# Reading an Antibody Interface on a DUF2799 Domain Protein, One Change at a Time

The target is a DUF2799 domain-containing protein from Vibrionales, a bacterial order that includes *Vibrio*. The site poses a mixed chemical problem. Greasy side chains (Leu38, Tyr71, Ile80, Leu82, Phe85) sit close to a positive charge, Arg39, and to a polar rim that includes Gln79, Asn86, Ser111 and Asn112. A binder must cover the greasy part without leaving the charged and polar groups unsatisfied.

The binder is an antibody Fv made of two chains, VH and VL, numbered sequentially along each chain. Every structure here was modelled, and every effect on binding is a computational verdict drawn from how a structure prediction model scored the interface; nothing was measured. Each candidate was compared with the reference, meaning the best design so far.

Target sequence: MRKTIVVGLLIGLAGCAASTQQLAEDGDWSEIGYRDGLRGQTQRSYSALNKFGQANQADYDQGYLKGVAEYCNPDHAYQIGLSGFNYEGVCEGTEEAQRFRMEWQRGWADSNN

Starting design, the first reference: VH: EVQLQQSGAELVKPGASVKLSCTASGFTSTNSSVHWVKQRPEQGLEWIGRIYLRNGNTRYDPKFQGKATITADTSSNSAYLQVSSLTSEDTAVYYCARIYDSFLILEYWGQGTSVTVSS VL: DIQMTQTTSSLSASLGDRVTISCRASQDINRYLNWYQQKPDGTVKLLIYYASKLQSGVPSRFSGSGSGTDYSLTISNLEQEDVATYFCQQSNGYPLTFGGGTKLEIK

This is the structural model for those sequences.
């Protein structure tokens, strides 16, 4: 099975190279978490993760926090908003949260005008 | 594997409209946008616009507003481009392209649909 | 609108050569610059995004560089399959705009 290496926010997600189900079958819960965080999605519950197999919550959470830290770069927030993706608030509570939200909103406005 | 399959070539008369389709397979997420790109013979690429699949919001290059209409049907994983009031300037290959994640990166492209406007 | 300019419209090179294709933006695009390959049959694929990041499955002989308004794509060790037209495209803002393309032929 080919494993897709996701490096940094801007490499993006090699798309559909490995599904969440395939990553779960491989036991790579940290990668599932990392992708969720990097995409700015809210953290999945244990029950949601267990739909894919016996979840390793600790690995998922560790990967998730790493992905969120990379996602929450205000220098890219305008582009995230410009691409039309919603901001789910995952950066709230960080020192950069206000600037991220403001830049995202600016990109979102430009996307929808 | 992710694939975008576009509808077949069109030969149409000036003044008519044409509706092109782009159907995705291998995608597992609707958190994406579909973009349409025009390429006239021996010319470069022009971005027409895009539709965000989750909510149907569209954005167009001002040059194509009123000329092009982009729609989508998420139940069939399809997007459509309608080009109206056809002239010889509309003779082109039309590509659909789809971003998968956060950035305006046209990651996956369809094979293109040739439209010929007979004058 | 952000204008993208590829001043070289065509070039010819030999197998094994190293070529560099230039792209200039009319304003700072903050490295939001992508490179695409269009094969002679019309097939288009992404090679490079964010100026220098290699798309999955693309050979490492392709590389990108640049910042501000000036960007380049470098293809080392040219192979026959590299015969194509190469387009840059900015994603810094709407409308998305492309360079005019650079057609590469192997002599």
């Amino acid at each position: 099975m080919r494993k897709t290496i996701v490096v940094g926010l801007l490499i993006g997600l090699a798309g559909c190279a490995a599904s969440t189900q395939q990553l779960a079958e491989d036991g790579d819960w940290s990668e599932i978490g990392y992708r969720d965080g990097l995409r700015g999605q809210t953290q999945r519950s244990y029950s949601a993760l267990n739909k894919f197999g016996q979840a390793n919550q600790a690995d998922y959470d560790q990967g998730y926090l790493k992905g969120v830290a990379e996602y929450c770069n205000p220098d890219h927030a305008y582009q995230i908003g410009l691409s039309g993706f919603n901001y789910e608030g995952v950066c709230e509570g960080t020192e950069e949260a206000q600037r991220f939200r403001m830049e995202w909103q600016r990109g979102w406005a430009d996307s929808n005008n | 594997e992710v694939q975008l399959q576009q509808s077949g070539a069109e030969l149409v008369k000036p003044g008519a409209s044409v509706k092109l389709s782009c159907t995705a397979s291998g995608f597992t997420s609707t958190n994406s946008s579909v973009h349409w790109v025009k390429q006239r013979p021996e010319q470069g690429l022009e971005w027409i616009g895009r539709i965000y699949l989750r909510n149907g919001n569209t954005r167009y290059d001002p040059k194509f507003q009123g000329k092009a209409t982009i729609t989508a049907d998420t139940s069939s994983n399809s997007a459509y481009l309608q080009v109206s009031s056809l002239t010889s300037e509309d003779t082109a290959v039309y590509y659909c392209a789809r971003i998968y994640d956060s950035f305006l990166i046209l990651e996956y492209w369809g094979q293109g649909t040739s439209v010929t406007v007979s004058s | 609108d952000i204008q993208m300019t590829q001043t070289t419209s065509s070039l010819s090179a030999s197998l094994g050569d190293r070529v560099t294709i230039s792209c200039r933006a009319s304003q700072d695009i903050n490295r939001y610059l992508n490179w695409y390959q269009q094969k002679p049959d019309g097939t288009v694929k992404l090679l490079i995004y964010y100026a220098s990041k290699l798309q999955s499955g693309v050979p490492s002989r392709f590389s990108g560089s640049g910042s501000g308004t000036d960007y380049s794509l470098t293809i080392s060790n040219l192979e026959q399959e590299d015969v194509a037209t190469y387009f840059c495209q900015q994603s810094n803002g709407y409308p998305l705009t492309f360079g005019g393309g650079t057609k590469l032929e192997i002599k």

## 1. VH R50G, Y52N and D101W

Three VH residues changed together. In CDR-H2, Arg50 hydrogen-bonded to target Ser111, and Tyr52 lay against target Gly84. In CDR-H3, Asp101 formed a salt bridge with target Arg39. Predicted affinity for the target after the three changes: unchanged, so the reference stayed.

Gly50 made no steady contact, Asn52 hydrogen-bonded to the backbone of Gly84, and Trp101 rested on Leu38 and Arg39. The pose moved, and VH Asn55 gained a hydrogen bond to target Asn112. New contacts may have offset the lost ones, but the three effects cannot be separated.

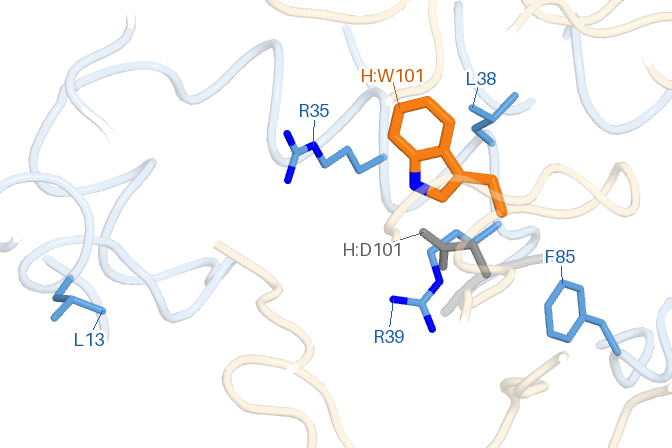
VH D101W near target Leu38, Arg39 and Phe85, with the old side chain in gray, the new one in orange and the target's residues in blue. These views use one predicted model apiece and draw its polar contacts as dashes; the description keeps to bonds found in a majority of the models.

## 2. VH Y52H

This change took CDR-H2 position 52 alone, where Tyr52 lay against target Gly84. As far as binding the target goes, Y52H was predicted to be beneficial, and it was carried into the reference.

His52 kept the contact with Gly84 and added a hydrogen bond to target Ser111. The likely reason is that histidine, smaller and more polar than tyrosine, suited a spot with both a glycine and a serine in reach.

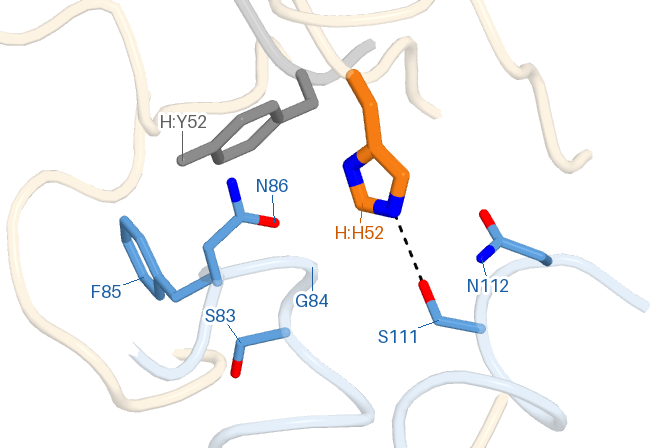
VH Y52H, shown with target Gly84, Phe85 and Ser111 among its neighbors.

## 3. VL Y49W

Tyr49 is a VL framework residue, and it had no steady contact with the target. Adding Y49W to the binder was expected to make binding no different, and the reference stayed as it was.

Trp49 made no steady contact either. Swapping one large aromatic for another probably matters little where neither engages the target.

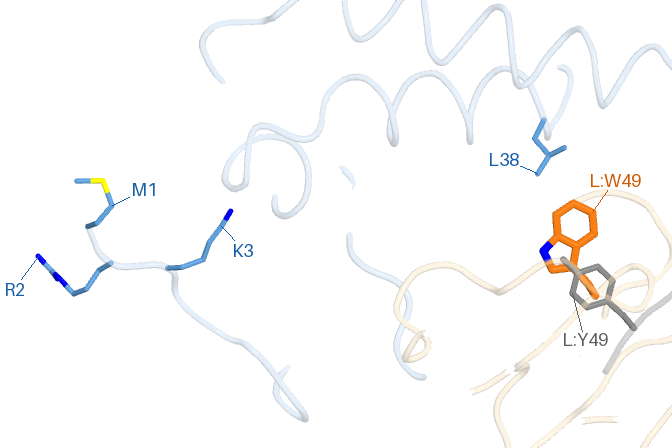
VL Y49W, with target Met1, Arg2, Lys3 and Leu38 drawn.

## 4. VL Q55E

Gln55, in CDR-L2, also lacked a steady target contact. This change replaced a neutral side chain with a negatively charged one of similar size. Predicted affinity for the target after Q55E: unchanged, and the reference was kept.

Glu55 found no steady partner. The pose shifted, and VH Arg59 gained contacts with target Ser111 and Asn113, yet the prediction did not improve. A new charge without a steady partner probably had little to offer.

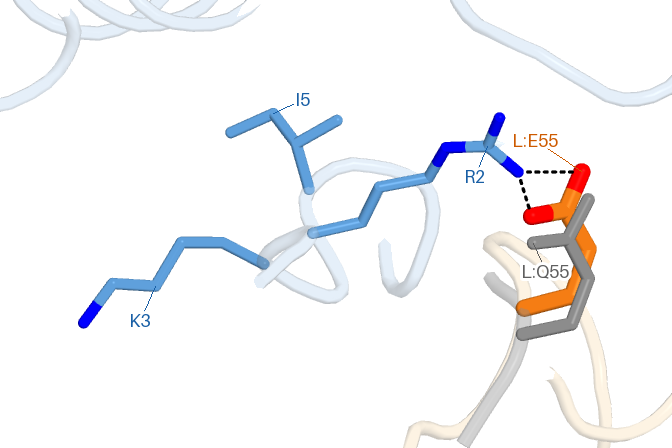
VL Q55E, with target Arg2, Lys3 and Ile5 drawn.

## 5. VH S32R

Ser32 is a small CDR-H1 residue that only grazed target Phe85. The change put a long, positively charged arginine there. As far as binding the target goes, S32R was predicted to be strongly detrimental, and it was not carried forward.

The model could not settle on a reliable arrangement of the complex, so no new contacts can be read from it. A plausible reason is that a bulky charge was poorly suited to a place beside a greasy phenylalanine.

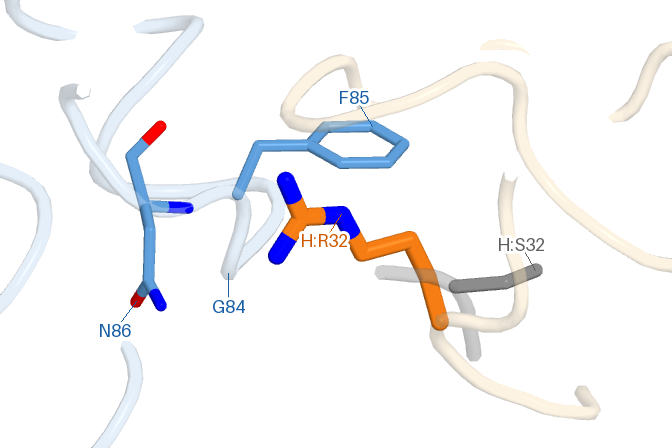
VH S32R laid onto the earlier design's pose, with target Gly84, Phe85 and Asn86 drawn.

## 6. VH N31Y and S102R

Two VH residues changed. In CDR-H1, Asn31 lay against target Phe85 and hydrogen-bonded to the backbone of target Asn86. In CDR-H3, Ser102 rested on Phe85. Adding N31Y and S102R to the binder was expected to make binding no different, so the reference stayed.

Tyr31 held no steady contact, while Arg102 reached target Leu38, Tyr71 and Ile80 in a shifted pose. The longer side chain's wider reach may have made up for what position 31 lost, though the pair was not tested separately.

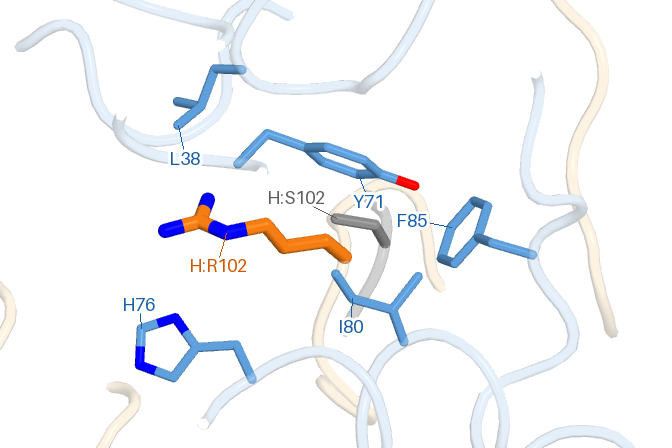
VH S102R, with target Leu38, Tyr71, Ile80 and Phe85 among the residues drawn.

## 7. VH S102I

This change returned to CDR-H3 position 102, now alone, replacing the small Ser102 beside target Phe85 with a greasy, branched residue. Predicted affinity for the target after S102I: unchanged, and the reference was retained.

Ile102 lay against target Arg39, Tyr71 and Ile80. As the pose shifted, VH Arg54 gained a salt bridge with target Glu88, but VH Asn31 lost its hydrogen bond to Asn86. The added greasy contact may have been paid for by that loss.

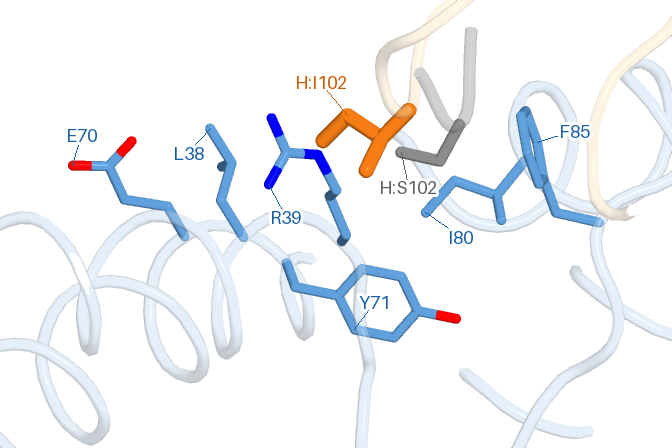
VH S102I, with target Arg39, Tyr71, Ile80 and Phe85 among the residues drawn.

## 8. VH Y100E and S102P, with VL N92Q

Three changes came together. In CDR-H3, Tyr100 lay against target Arg39 and Ser102 against target Phe85. In CDR-L3, Asn92 made only slight contact with target Tyr78, Gln79 and Leu82. As far as binding the target goes, this trio was predicted to be beneficial, and all three entered the reference.

Pro102 rested on both Ile80 and Phe85, and Gln92 formed a hydrogen bond to Gln79 through its own backbone. Glu100 only brushed Phe85. Proline's nonpolar ring suits greasy neighbors, but isoleucine had brought no gain at 102, so greasiness alone is not a full explanation. No single change can claim the credit.

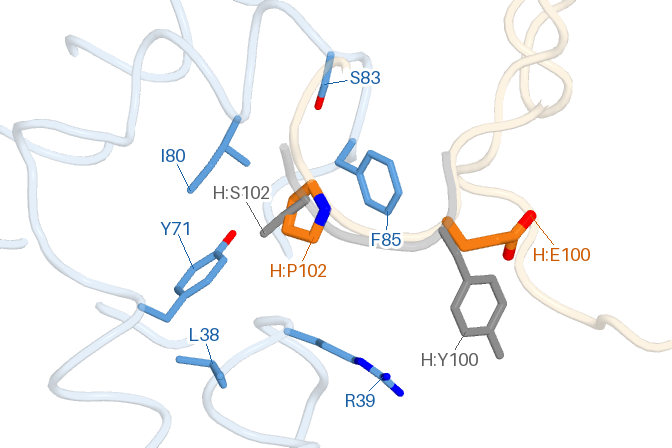
VH Y100E and S102P, with target Arg39, Tyr71, Ile80 and Phe85 among the residues drawn.

## 9. VH F103N

Phe103, in CDR-H3, lay against target His76 and Gln79. The change swapped its large aromatic ring for a small polar side chain. Adding F103N to the binder was expected to make binding weaker, and the reference was kept.

Asn103 still touched His76 but no longer Gln79. Elsewhere, Glu100 gained a salt bridge with target Arg39 while Asp101 lost its own, and VH Leu104 let go of target Leu82. The smaller side chain probably covered too little of the surface.

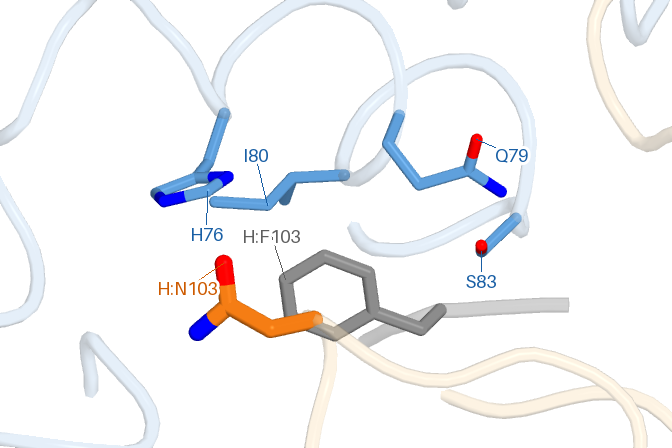
VH F103N, with target His76, Gln79, Ile80 and Ser83 drawn.

## 10. VL Y32G

Tyr32, in CDR-L1, hydrogen-bonded to target His76 and lay against target Gln79. Glycine removed the whole side chain. Predicted affinity for the target after Y32G: reduced, so the change was dropped.

Gly32 made no steady contact. The pose shifted, and VL Gln92 lost its backbone hydrogen bond to Gln79. The simplest inference is that an aromatic anchor had gone and nothing replaced it.

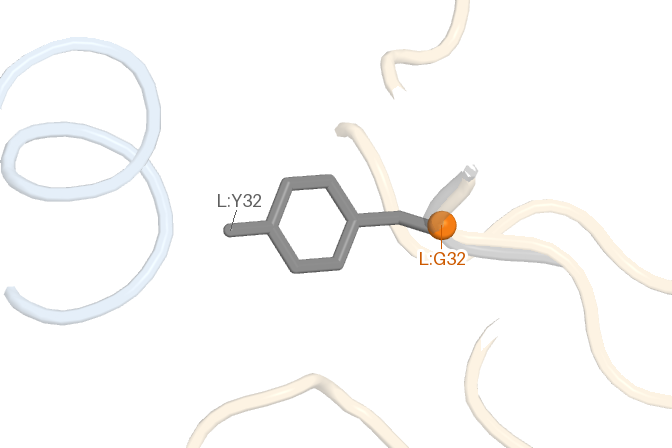
VL Y32G, with the old binder laid onto the new pose and no target residue close enough to be drawn.

## 11. VH R50T

Arg50, in CDR-H2, hydrogen-bonded to target Ser111 at both its side chain and its backbone. Threonine is much shorter and carries no charge. As far as binding the target goes, R50T was predicted to be detrimental, and Arg50 stayed in the reference.

Thr50 made no steady contact. VH His52 also lost its bond to Ser111, and VH Asp101 its salt bridge with target Arg39. Threonine was probably too short to replace arginine's hydrogen bonds.

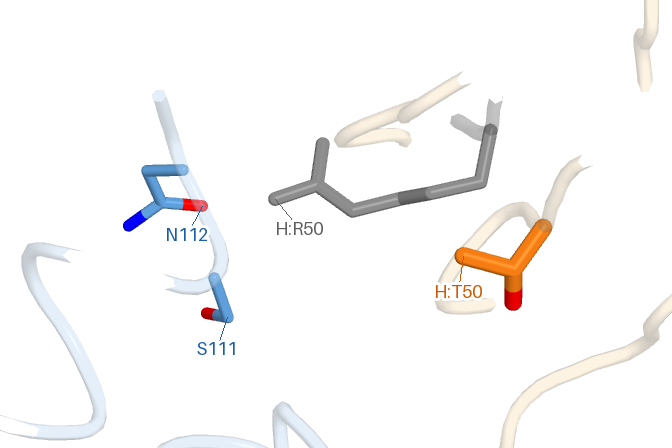
VH R50T, with target Ser111 and Asn112 drawn.

## 12. VH H52I, with VL Y32W

In CDR-H2, His52 lay against target Gly84 and hydrogen-bonded to target Ser111. In CDR-L1, Tyr32 bonded to target His76 and rested on target Gln79. Adding H52I and Y32W to the binder was expected to make binding tighter, and both were carried forward.

Ile52 kept Gly84 but lost the Ser111 bond. Trp32 lay against both His76 and Gln79, and VH Pro102 reached target Tyr71. Tryptophan's larger aromatic surface may have helped, but the two changes were not separated.

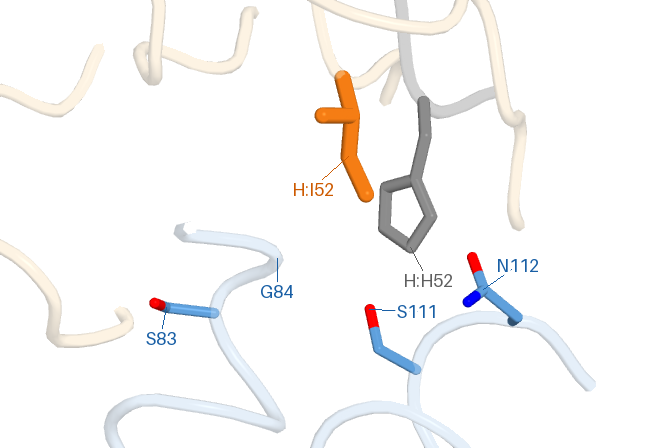
VH H52I, with target Ser83, Gly84, Ser111 and Asn112 drawn.

## 13. VH N57Q

Asn57, in CDR-H2, hydrogen-bonded to target Asn112. Glutamine keeps the same amide group on a slightly longer side chain. Predicted affinity for the target after N57Q: unchanged, so the reference stood.

Gln57 only skimmed Asn112, and VH Ile52 lost its contact with target Gly84. On contacts alone one might have expected a drop, so they do not explain this result.

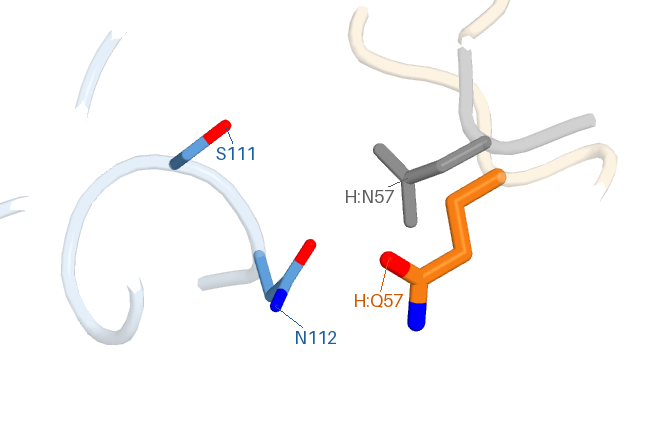
VH N57Q, with target Ser111 and Asn112 drawn.

## 14. VH I99T

Ile99, in CDR-H3, lay against target Phe85. Threonine is less greasy, with a hydroxyl group. As far as binding the target goes, I99T was predicted to be beneficial, and it joined the reference.

Thr99 made only faint contact with Phe85. In the shifted pose, VH Ser33 and Ile52 moved onto that phenylalanine, and VH Glu100 formed a salt bridge with target Arg39. The gain may lie in these replacements, not in the threonine's own contact.

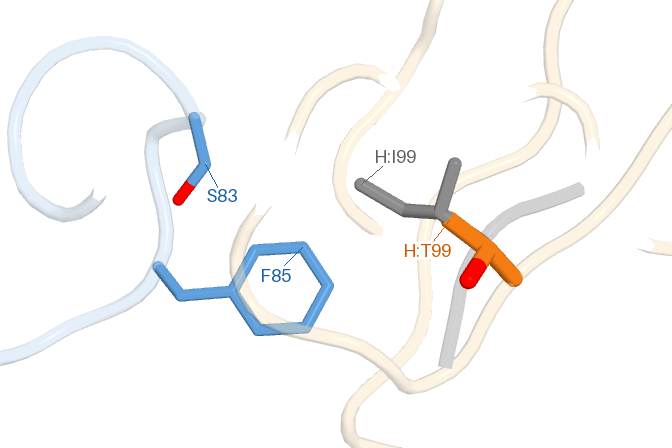
VH I99T, with target Ser83 and Phe85 drawn.

## 15. VH I52H

This change put histidine back at CDR-H2 position 52, where Ile52 lay against target Gly84 and Phe85. Adding I52H to the binder was expected to make binding tighter, and it was carried forward.

His52 kept Phe85 but not Gly84. VH Asn55 now hydrogen-bonded to Gly84's backbone and VH Pro102 regained target Ile80, while VH Arg50 kept only its bond to the backbone of Ser111. Histidine's aromatic ring probably suited Phe85.

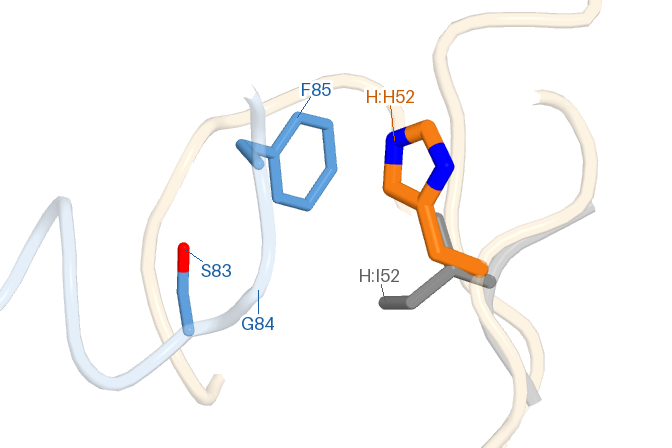
VH I52H, with target Ser83, Gly84 and Phe85 drawn.

## 16. VH R54Y

Arg54, in CDR-H2, had no steady target contact in this reference. Tyrosine exchanged its charge for an aromatic ring. Predicted affinity for the target after R54Y: reduced, and the reference was left alone.

Tyr54 did gain a contact, with target Asn86. But neighboring VH Asn55 lost its hydrogen bonds to Gly84 and Asn86, and VH Glu100 no longer lay against Arg39. The new contact probably cost more than it brought.

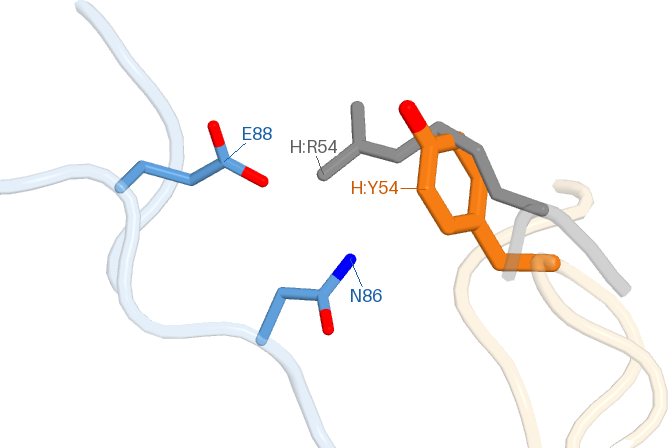
VH R54Y, with target Asn86 and Glu88 drawn.

## The best design

The overall best was the candidate that restored His52. Relative to the start, it carries Y52H, I99T, Y100E and S102P in VH, and Y32W and N92Q in VL. Its predicted affinity is far better than the starting design's.

Final design: VH: EVQLQQSGAELVKPGASVKLSCTASGFTSTNSSVHWVKQRPEQGLEWIGRIHLRNGNTRYDPKFQGKATITADTSSNSAYLQVSSLTSEDTAVYYCARTEDPFLILEYWGQGTSVTVSS VL: DIQMTQTTSSLSASLGDRVTISCRASQDINRWLNWYQQKPDGTVKLLIYYASKLQSGVPSRFSGSGSGTDYSLTISNLEQEDVATYFCQQSQGYPLTFGGGTKLEIK

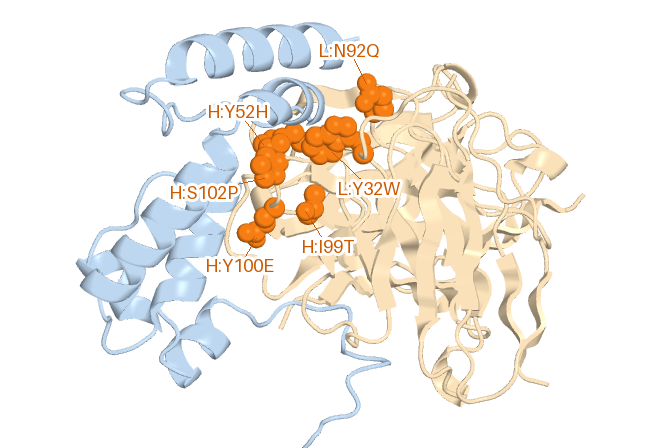
The whole final complex, with the target in pale blue, the binder in pale orange and the side chains that differ from the start as orange spheres.

## What this target wants from a binder

The predictions favor a CDR-H3 that meets both the greasy patch and Arg39. At VH 103, a large aromatic was preferred to asparagine. Proline at VH 102 and glutamate at VH 100 belong to the best design, where they meet the greasy patch and Arg39 respectively, but they arrived together with a third change, so their separate worth is unknown. Position 99 did not need a greasy residue: threonine did better.

In CDR-H2, histidine at VH 52 was favored over both tyrosine and isoleucine, each in its own background. Arginine at VH 50 was favored over threonine for its reach to Ser111, though glycine was tolerated there alongside two other changes. Asn55 is best left undisturbed, since the tyrosine beside it at 54 coincided with the loss of its bonds.

On VL, position 32 wants an aromatic side chain to cover His76 and Gln79. Glycine failed there in the predictions; tryptophan looks promising, but was tested only with another change.

What to avoid is a bulky charge at VH 32, trimming the side chains at VH 103 or VL 32, and judging a change by its own contacts alone. Several outcomes here followed shifts elsewhere in the interface, and some remain unexplained.